The target is a Crp/Fnr family transcriptional regulator from Pseudomonadota, possibly a single domain of the protein.

Target sequence: MTDIDKAQALAGSTLGGELDADECQALAERMGVISLQAGETLVDEDQDRRTLFVLARGRLCVCKSVGGKEETVYQMRPGECAGTRAFVDGKPRRAALRAEEPVTVLTLEPEDFDALIETHPRLVFKIMRAMFRITHSNLMRMNLESAEMRNYLLKSGGRY

Starting binder sequence: SIKKKAKEKLKEVKKMIKKIDPNDDEEAKILYFMLKLLIIELKNPKPNYKEILEELEDLFELIIAYMASQ

Backbone model:
């Protein structure tokens, strides 16, 4: 995958959608690429790995252990990111990422991102803003779902 | 002036963000990092005050959204 191909995938993603062409190119030059076949694992649950992933092609399953069995809790589509918490906080992964079909994933390591602070501070700001929006959107969706459940229970008069 | 507006907005952002502990979660860390970047940009010999003000306004709105969701 060329730097131009990485820049195009980045521009279409939730991470890089607000970057201009030069910014996409600058970030893409610091990103790696991983290709996986169906059934292969990108990361395991609880793995100590801080890499930020951008899905460029294919489908990844987000898998968690529930009651001793692994469950698929979400399917990532091209343009989506994984690992913002691990990237920002350094905490272990909360879920495994497994290829459902052949995938291409862009990778960003914290060290390579940090190297951009001095030379591309506006690019770094835009990426941090994107990561906040990704995280916050997920939390707002979860809060809405919780409020709908609470409203359902109140309308049912506690019958359940 | 745009410079004066940017400096006033920075004070406003700093006052609000102090209500947030950067160690609470991922979002809090991101907000503090974004403020750090803007402070670095303001120390540039020729700051782009228009861009910095826009970024400060964005950050302020994110801080409010964060606090409203807590």
């Amino acid at each position: 995958m060329t730097d131009i191909d990485k820049a195009q995938a980045l521009a279409g993603s939730t991470l890089g959608g607000e970057l201009d062409a030069d910014e996409c190119q600058a970030l893409a030059e610091r990103m790696g690429v991983i290709s996986l076949q169906a059934g292969e694992t990108l990361v395991d649950e609880d793995q100590d790995r801080r890499t930020l992933f951008v899905l460029a092609r294919g489908r990844l399953c987000v898998c968690k252990s529930v009651g001793g069995k692994e469950e698929t809790v979400y399917q990532m589509r091209p343009g989506e990111c994984a690992g913002t918490r691990a990237f920002v906080d350094g905490k272990p992964r909360r879920a495994a990422l497994r290829a459902e079909e052949p995938v291409t994933v862009l990778t960003l390591e914290p060290e390579d991102f940090d190297a951009l602070i001095e030379t591309h501070p506006r690019l770094v700001f835009k990426i941090m803003r994107a990561m906040f929006r990704i995280t916050h959107s997920n939390l707002m969706r979860m809060n809405l779902e919780s409020a709908e459940m609470r409203n359902y229970l109140l309308k049912s008069g506690g019958r359940y | 002036s745009i410079k004066k507006k940017a400096k006033e907005k920075l004070k406003e952002v700093k006052k609000m963000i102090k209500k947030i502990d950067p160690n609470d979660d991922e979002e809090a860390k991101i907000l503090y990092f974004m403020l750090k970047l803007l402070i670095i940009e303001l120390k540039n010999p020729k700051p782009n005050y228009k861009e910095i003000l826009e970024e400060l306004e964005d950050l302020f709105e994110l801080i409010i959204a964060y606090m409203a969701s807590q």

All structures and binding effects described here are computed estimates, still to be confirmed by experiment.

The F33H/L37Q variant is predicted to be strongly detrimental to binding. In the parent sequence, these neighbors on the binder's second helix cover a hydrophobic patch of the target: Phe33 lies against Ile117, Val124 and Met128, and Leu37 against Val124 and Phe125. The variant cannot be placed reliably on the target. Polar side chains probably pay too much to shed water here, though the two substitutions cannot be judged separately.

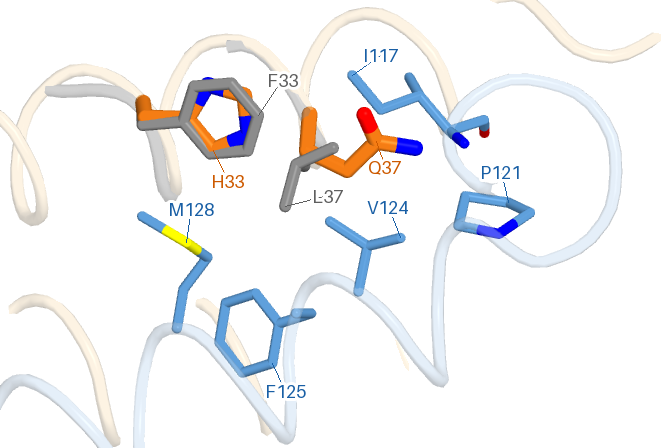
F33H/L37Q laid onto the parent pose near Ile117, Val124, Phe125 and Met128, with old side chains in gray, new ones in orange and target residues in blue. The close-ups each come from a single predicted structure, whose polar contacts are dashed; the text counts only contacts that most of the models share.

The computed effect of I30F/E55L on binding is very unfavorable. Phe30 meets the same target residues as Ile30: Val88, Met128, Met131 and Phe132. On the third helix, Leu55 stays against the target's Phe125 and Arg122 but lacks the glutamate's salt bridge to that arginine. Binder Glu26 also shifts, leaving Val88 and pairing with Arg85. Either the added bulk or the loss of a polar partner for Arg122 could be responsible.

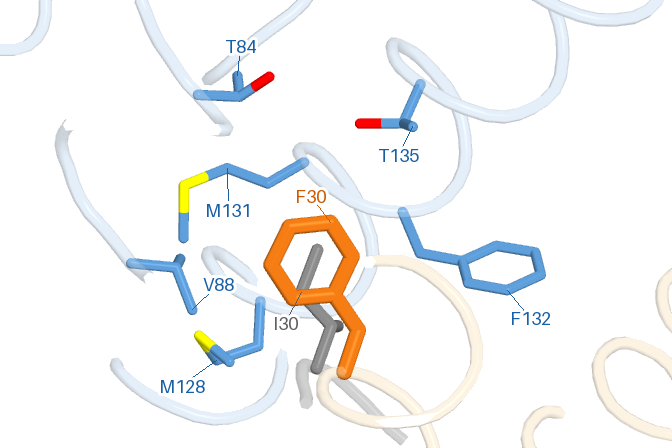
I30F among target residues Val88, Met128, Met131 and Phe132.

Against the parent sequence, D58K/L62H is predicted to bind much worse. Both positions lie on the third helix, where Asp58 forms a salt bridge with the target's Arg129 and Leu62 rests on its Phe132. No dependable pose emerges for the variant. Lysine would bring like charges together and histidine would make a hydrophobic contact more polar, so both are plausible liabilities.

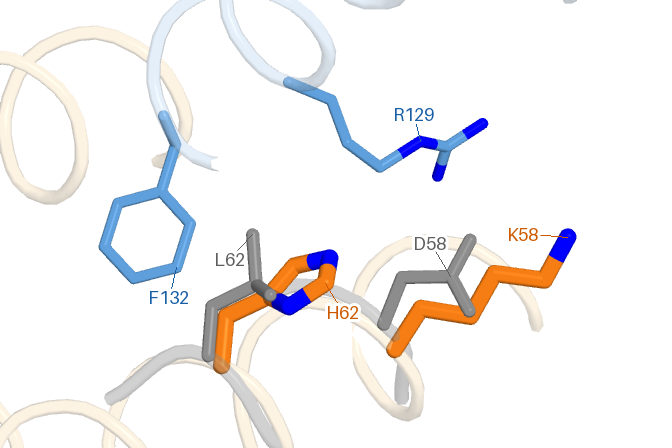
D58K/L62H with target residues Arg129 and Phe132.

The F33L/E51P/E55R variant comes out as strongly detrimental in the prediction. Its placement is too uncertain to read new contacts, but the old ones suggest several risks. Leucine offers less surface than Phe33 to the hydrophobic patch. Proline replaces a glutamate that touches the target's Arg122 and may disturb the third helix, while Arg55 would put a positive charge where Glu55 pairs with that same arginine.

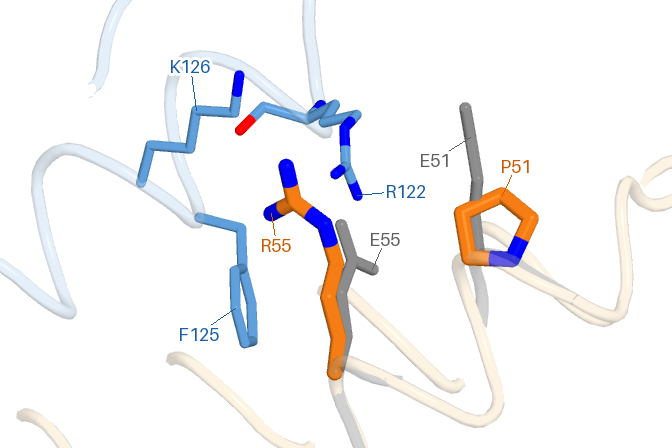
E51P/E55R laid onto the parent pose beside target Arg122, Phe125 and Lys126.

The modelled effect of L31D/D58E on binding is a large loss. Binder Leu31 ordinarily touches the target's Phe132, and aspartate would set a charge against that ring. D58E keeps the charge that pairs with target Arg129 while lengthening the side chain. L31D is the likelier culprit on chemical grounds, but this variant has no trustworthy pose and does not isolate it.

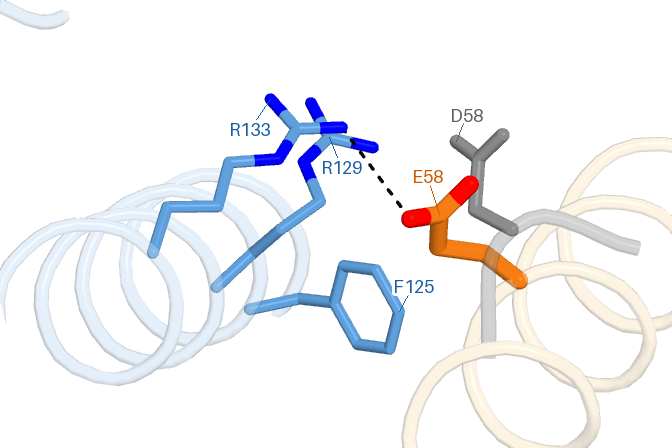
D58E near target residues Phe125, Arg129 and Arg133.

Compared with the parent sequence, F33Y/L37D is expected to bind far less well. Tyrosine keeps the ring at position 33 but brings a hydroxyl toward the target's Ile117, Val124 and Met128, and aspartate places a charge where Leu37 covers Val124 and Phe125. The complex is again poorly defined. As with F33H/L37Q, the inference is that this patch offers polar groups little in return for burial.

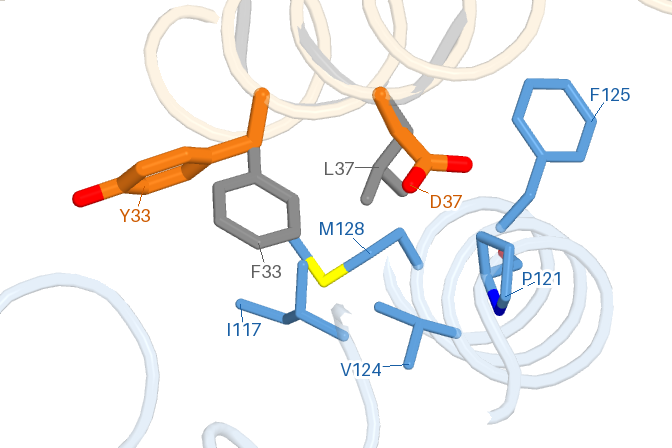
F33Y/L37D laid onto the parent pose near target Ile117, Val124, Phe125 and Met128.

For the E27Q/E55Y variant, the computed verdict is strongly detrimental. Gln27, on the second helix, remains against the target's Phe132, Thr135 and His136 but loses the glutamate's hydrogen bond to His136. Tyr55 still touches Phe125 and exchanges the salt bridge to Arg122 for a hydrogen bond. These modest contact changes do not readily explain so large a drop.

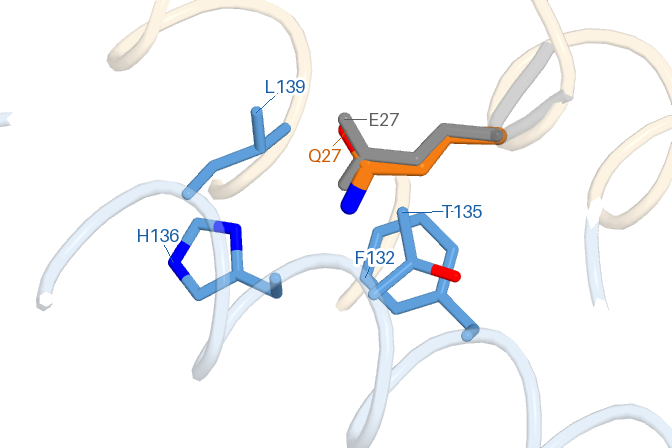
E27Q beside target residues Phe132, Thr135, His136 and Leu139.

The predicted effect of L62D on binding is severely detrimental. Asp62 stays next to the target's Phe132 and gains a salt bridge with Arg133, while binder Phe33 loses touch with Val124. Because this substitution stands alone, the cost belongs to position 62. The new ion pair apparently cannot make up for replacing leucine's hydrocarbon surface with a carboxylate beside an aromatic ring.

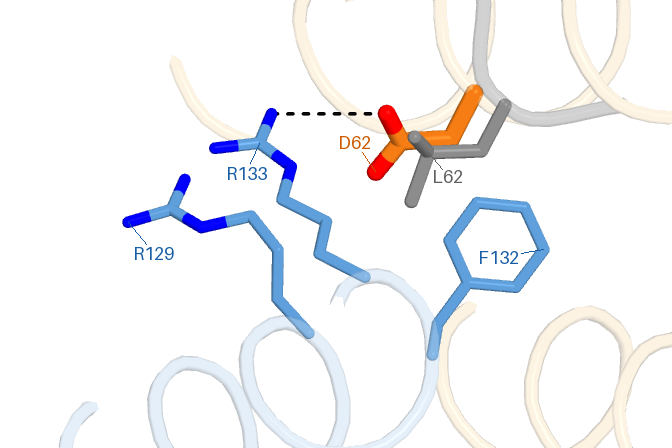
L62D with target residues Arg129, Phe132 and Arg133.

Set against the parent sequence, L37E/A65V/S69N is predicted to bind much worse. The binder settles into no reliable position. Ala65 and Ser69, toward the end of the third helix, only graze the target's His136, with Ser69 also near Met140. Leu37 sits directly on Val124 and Phe125, so a charge there is the leading suspect, although no variant tests it alone.

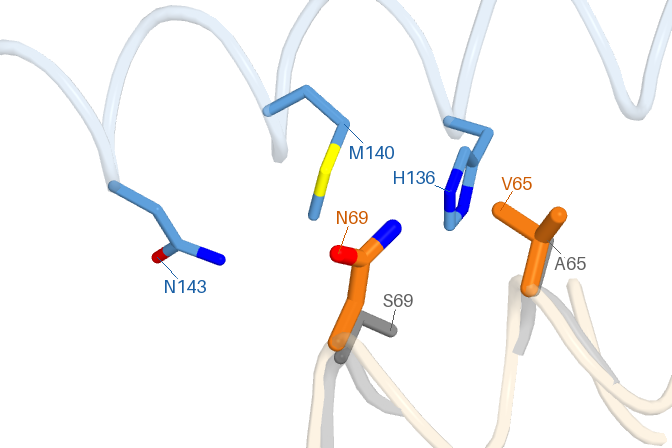
A65V/S69N laid onto the parent pose near target His136, Met140 and Asn143.

The L38I variant is predicted to be strongly beneficial. Like the leucine it replaces on the second helix, Ile38 contacts the target's Phe125, and elsewhere binder Glu54 gains a salt bridge with Arg122. Moving the branch closer to the backbone may improve the fit against the ring, but the contacts alone do not account for the size of the gain. This variant becomes the parent sequence.

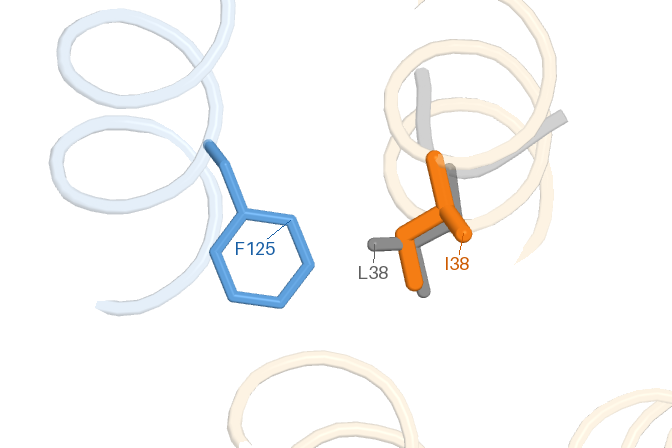
L38I against target residue Phe125.

The computed effect of E27M/E41M/A65E on binding is favorable. Met27 keeps contact with the target's Phe132, Thr135 and His136, giving up the hydrogen bond to His136 and a contact with Leu139. Glu65 now hydrogen-bonds to that histidine, and Met41 takes the glutamate's place against Pro121. Methionine plausibly suits the nonpolar faces of Phe132 and Pro121 better than a charged side chain, though the gain belongs to the group. All three substitutions are carried forward.

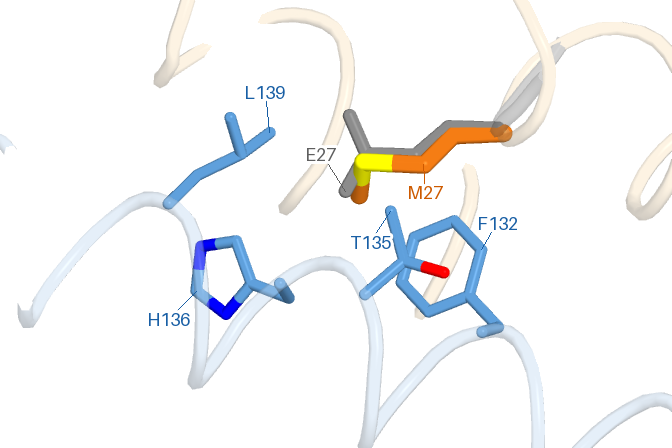
E27M beside target residues Phe132, Thr135, His136 and Leu139.

Relative to the new parent sequence, M34Y is modelled as binding far worse. Tyr34, in the middle of the second helix's binding face, retains methionine's contacts with the target's Phe125, Met128 and Arg129 and adds a hydrogen bond to Arg129. Other contacts rearrange: binder Lys29 loses its salt bridge to Asp89, and Phe33 reaches Val88. The rigid ring probably shifts the helix where flexible methionine can adapt, at a cost the hydrogen bond does not cover.

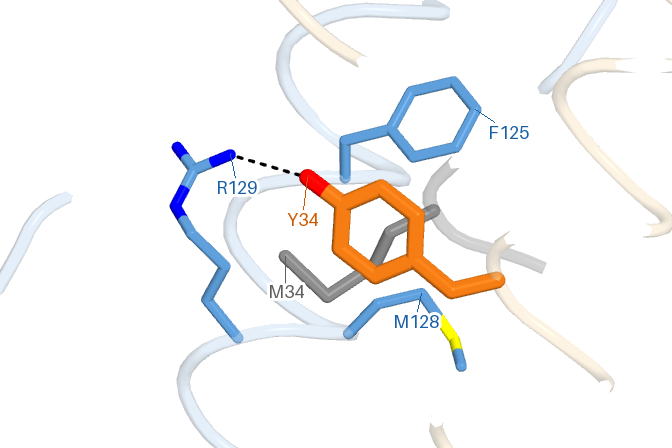
M34Y among target residues Phe125, Met128 and Arg129.

The M27P variant is predicted to be inconsequential. Pro27 touches the same target residues as methionine, Phe132, Thr135 and His136. Binder Glu26 loses its contacts with Thr84 and Val88, while Ser69 gains a hydrogen bond to His136. Proline is probably tolerated because the position lies near the start of the helix, and a long side chain seems unnecessary there. The parent sequence keeps Met27.

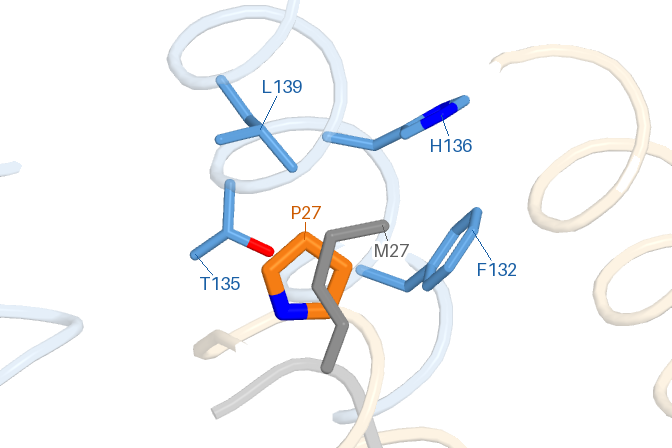
M27P beside target residues Phe132, Thr135, His136 and Leu139.

The effect of E26V/E55S on predicted binding is favorable. Val26 gives up the glutamate's hydrogen bonds to the target's Thr84 and Thr135 and lies against Arg85, Val88 and Asp89, removing a negative charge from the vicinity of that aspartate. Ser55 hydrogen-bonds to target Arg122 and still touches Phe125. Binder Asp58 picks up a salt bridge with Arg122, and Ile40 reaches Pro121.

Neither substitution is isolated, but the Glu55 salt bridge is evidently dispensable in this setting. A small polar residue may leave room for Arg122 to find another partner, which the earlier leucine, arginine and tyrosine may not allow. Both substitutions join the parent sequence.

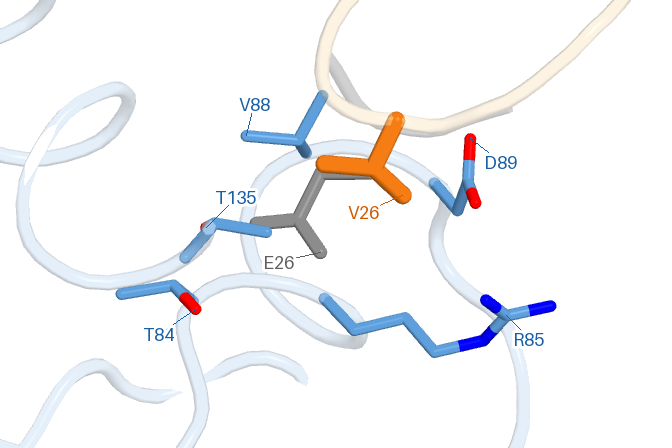
E26V near target residues Thr84, Arg85, Val88, Asp89 and Thr135.

Compared with this parent sequence, I30Y/L59I/E65K is expected to bind about equally well. Tyr30 keeps isoleucine's hydrophobic contacts and adds hydrogen bonds to the target's Thr135 and the backbone of Thr84. Ile59 largely withdraws from target Phe125, while Lys65 rests on His136, which Glu65 only brushes by this stage. The salt bridges from binder Lys29 to Asp89 and from Asp58 to Arg122 disappear, so gains and losses may cancel. A ring can fit at position 30, which cautions against blaming the earlier I30F/E55L result on bulk alone. The parent sequence is retained.

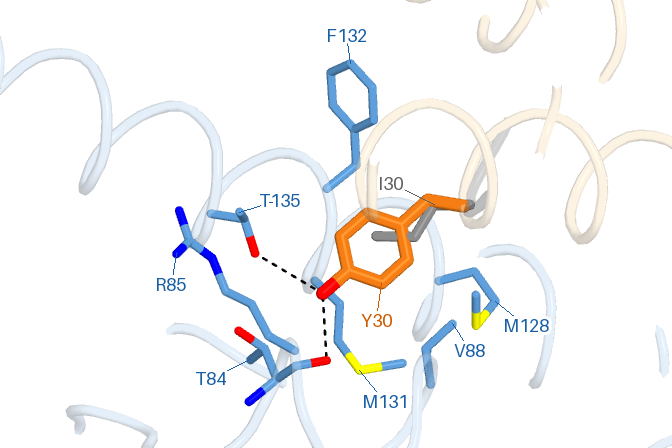
I30Y among target residues Thr84, Val88, Met128, Met131, Phe132 and Thr135.

The L31P/E51L/E65R variant is computed to be detrimental. Pro31 makes no lasting contact with the target, whereas Leu31 touches Phe132. Leu51 stays beside target Arg122 without glutamate's complementary charge, Arg65 only skims Phe132, and binder Lys29 loses its salt bridge to Asp89. Proline inside the second helix is a plausible cause, since it removes both a hydrophobic contact and a backbone hydrogen bond donor, but the other substitutions may contribute. None is kept.

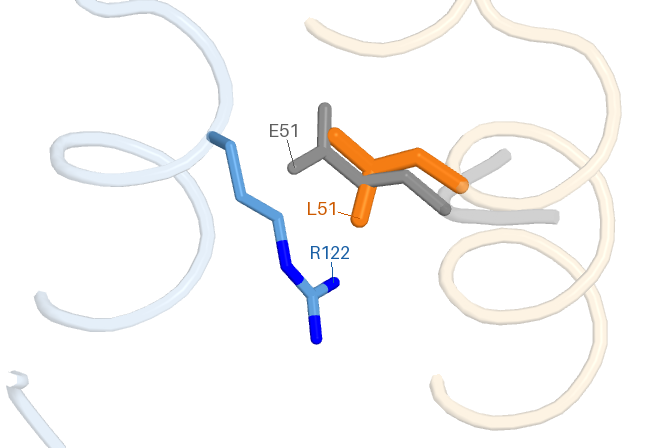
E51L beside target residue Arg122.

The best design overall is E26V/E27M/L38I/E41M/E55S/A65E, which is predicted to bind far better than the starting sequence and has a confidently modelled interface.

Final binder sequence: SIKKKAKEKLKEVKKMIKKIDPNDDVMAKILYFMLKLIIIMLKNPKPNYKEILESLEDLFELIIEYMASQ

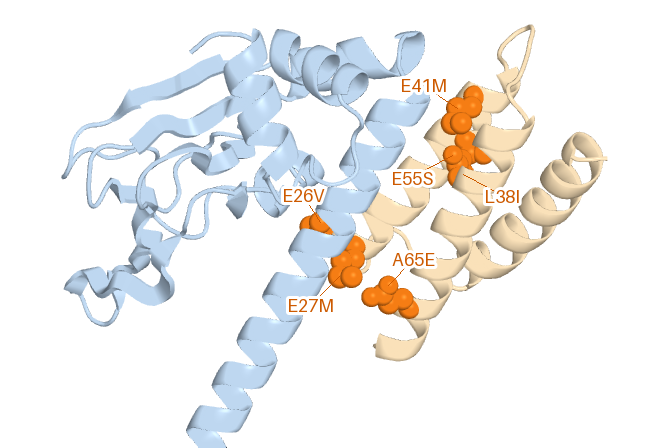
The final complex, with the target in pale blue, the binder in pale orange and side chains that differ from the start as orange spheres.

The predictions favor a binder that lays a continuous nonpolar face across the target's Val88, Ile117, Val124, Phe125, Met128, Met131 and Phe132. Binder Ile30, Leu31, Phe33, Met34, Leu37 and Ile38 supply it from the second helix, supported by Leu59, Leu62 and Tyr66 from the third. The clearest preferences, each from a lone substitution, are isoleucine over leucine at 38, methionine over tyrosine at 34, and leucine over aspartate at 62. Combined substitutions also argue for keeping 31, 33 and 37 hydrophobic, while tyrosine at 30 appears tolerable.

At the edges, the favored designs have nonpolar residues at 26, 27 and 41 and a small polar one at 55. They keep Asp58 facing the target's Arg122 and Arg129, and Lys29 facing its Asp89. The predictions argue against charges within the hydrophobic face and, less firmly, against positive residues opposite those arginines or proline within a helix. An added hydrogen bond or salt bridge is not expected to compensate for a poorer hydrophobic fit.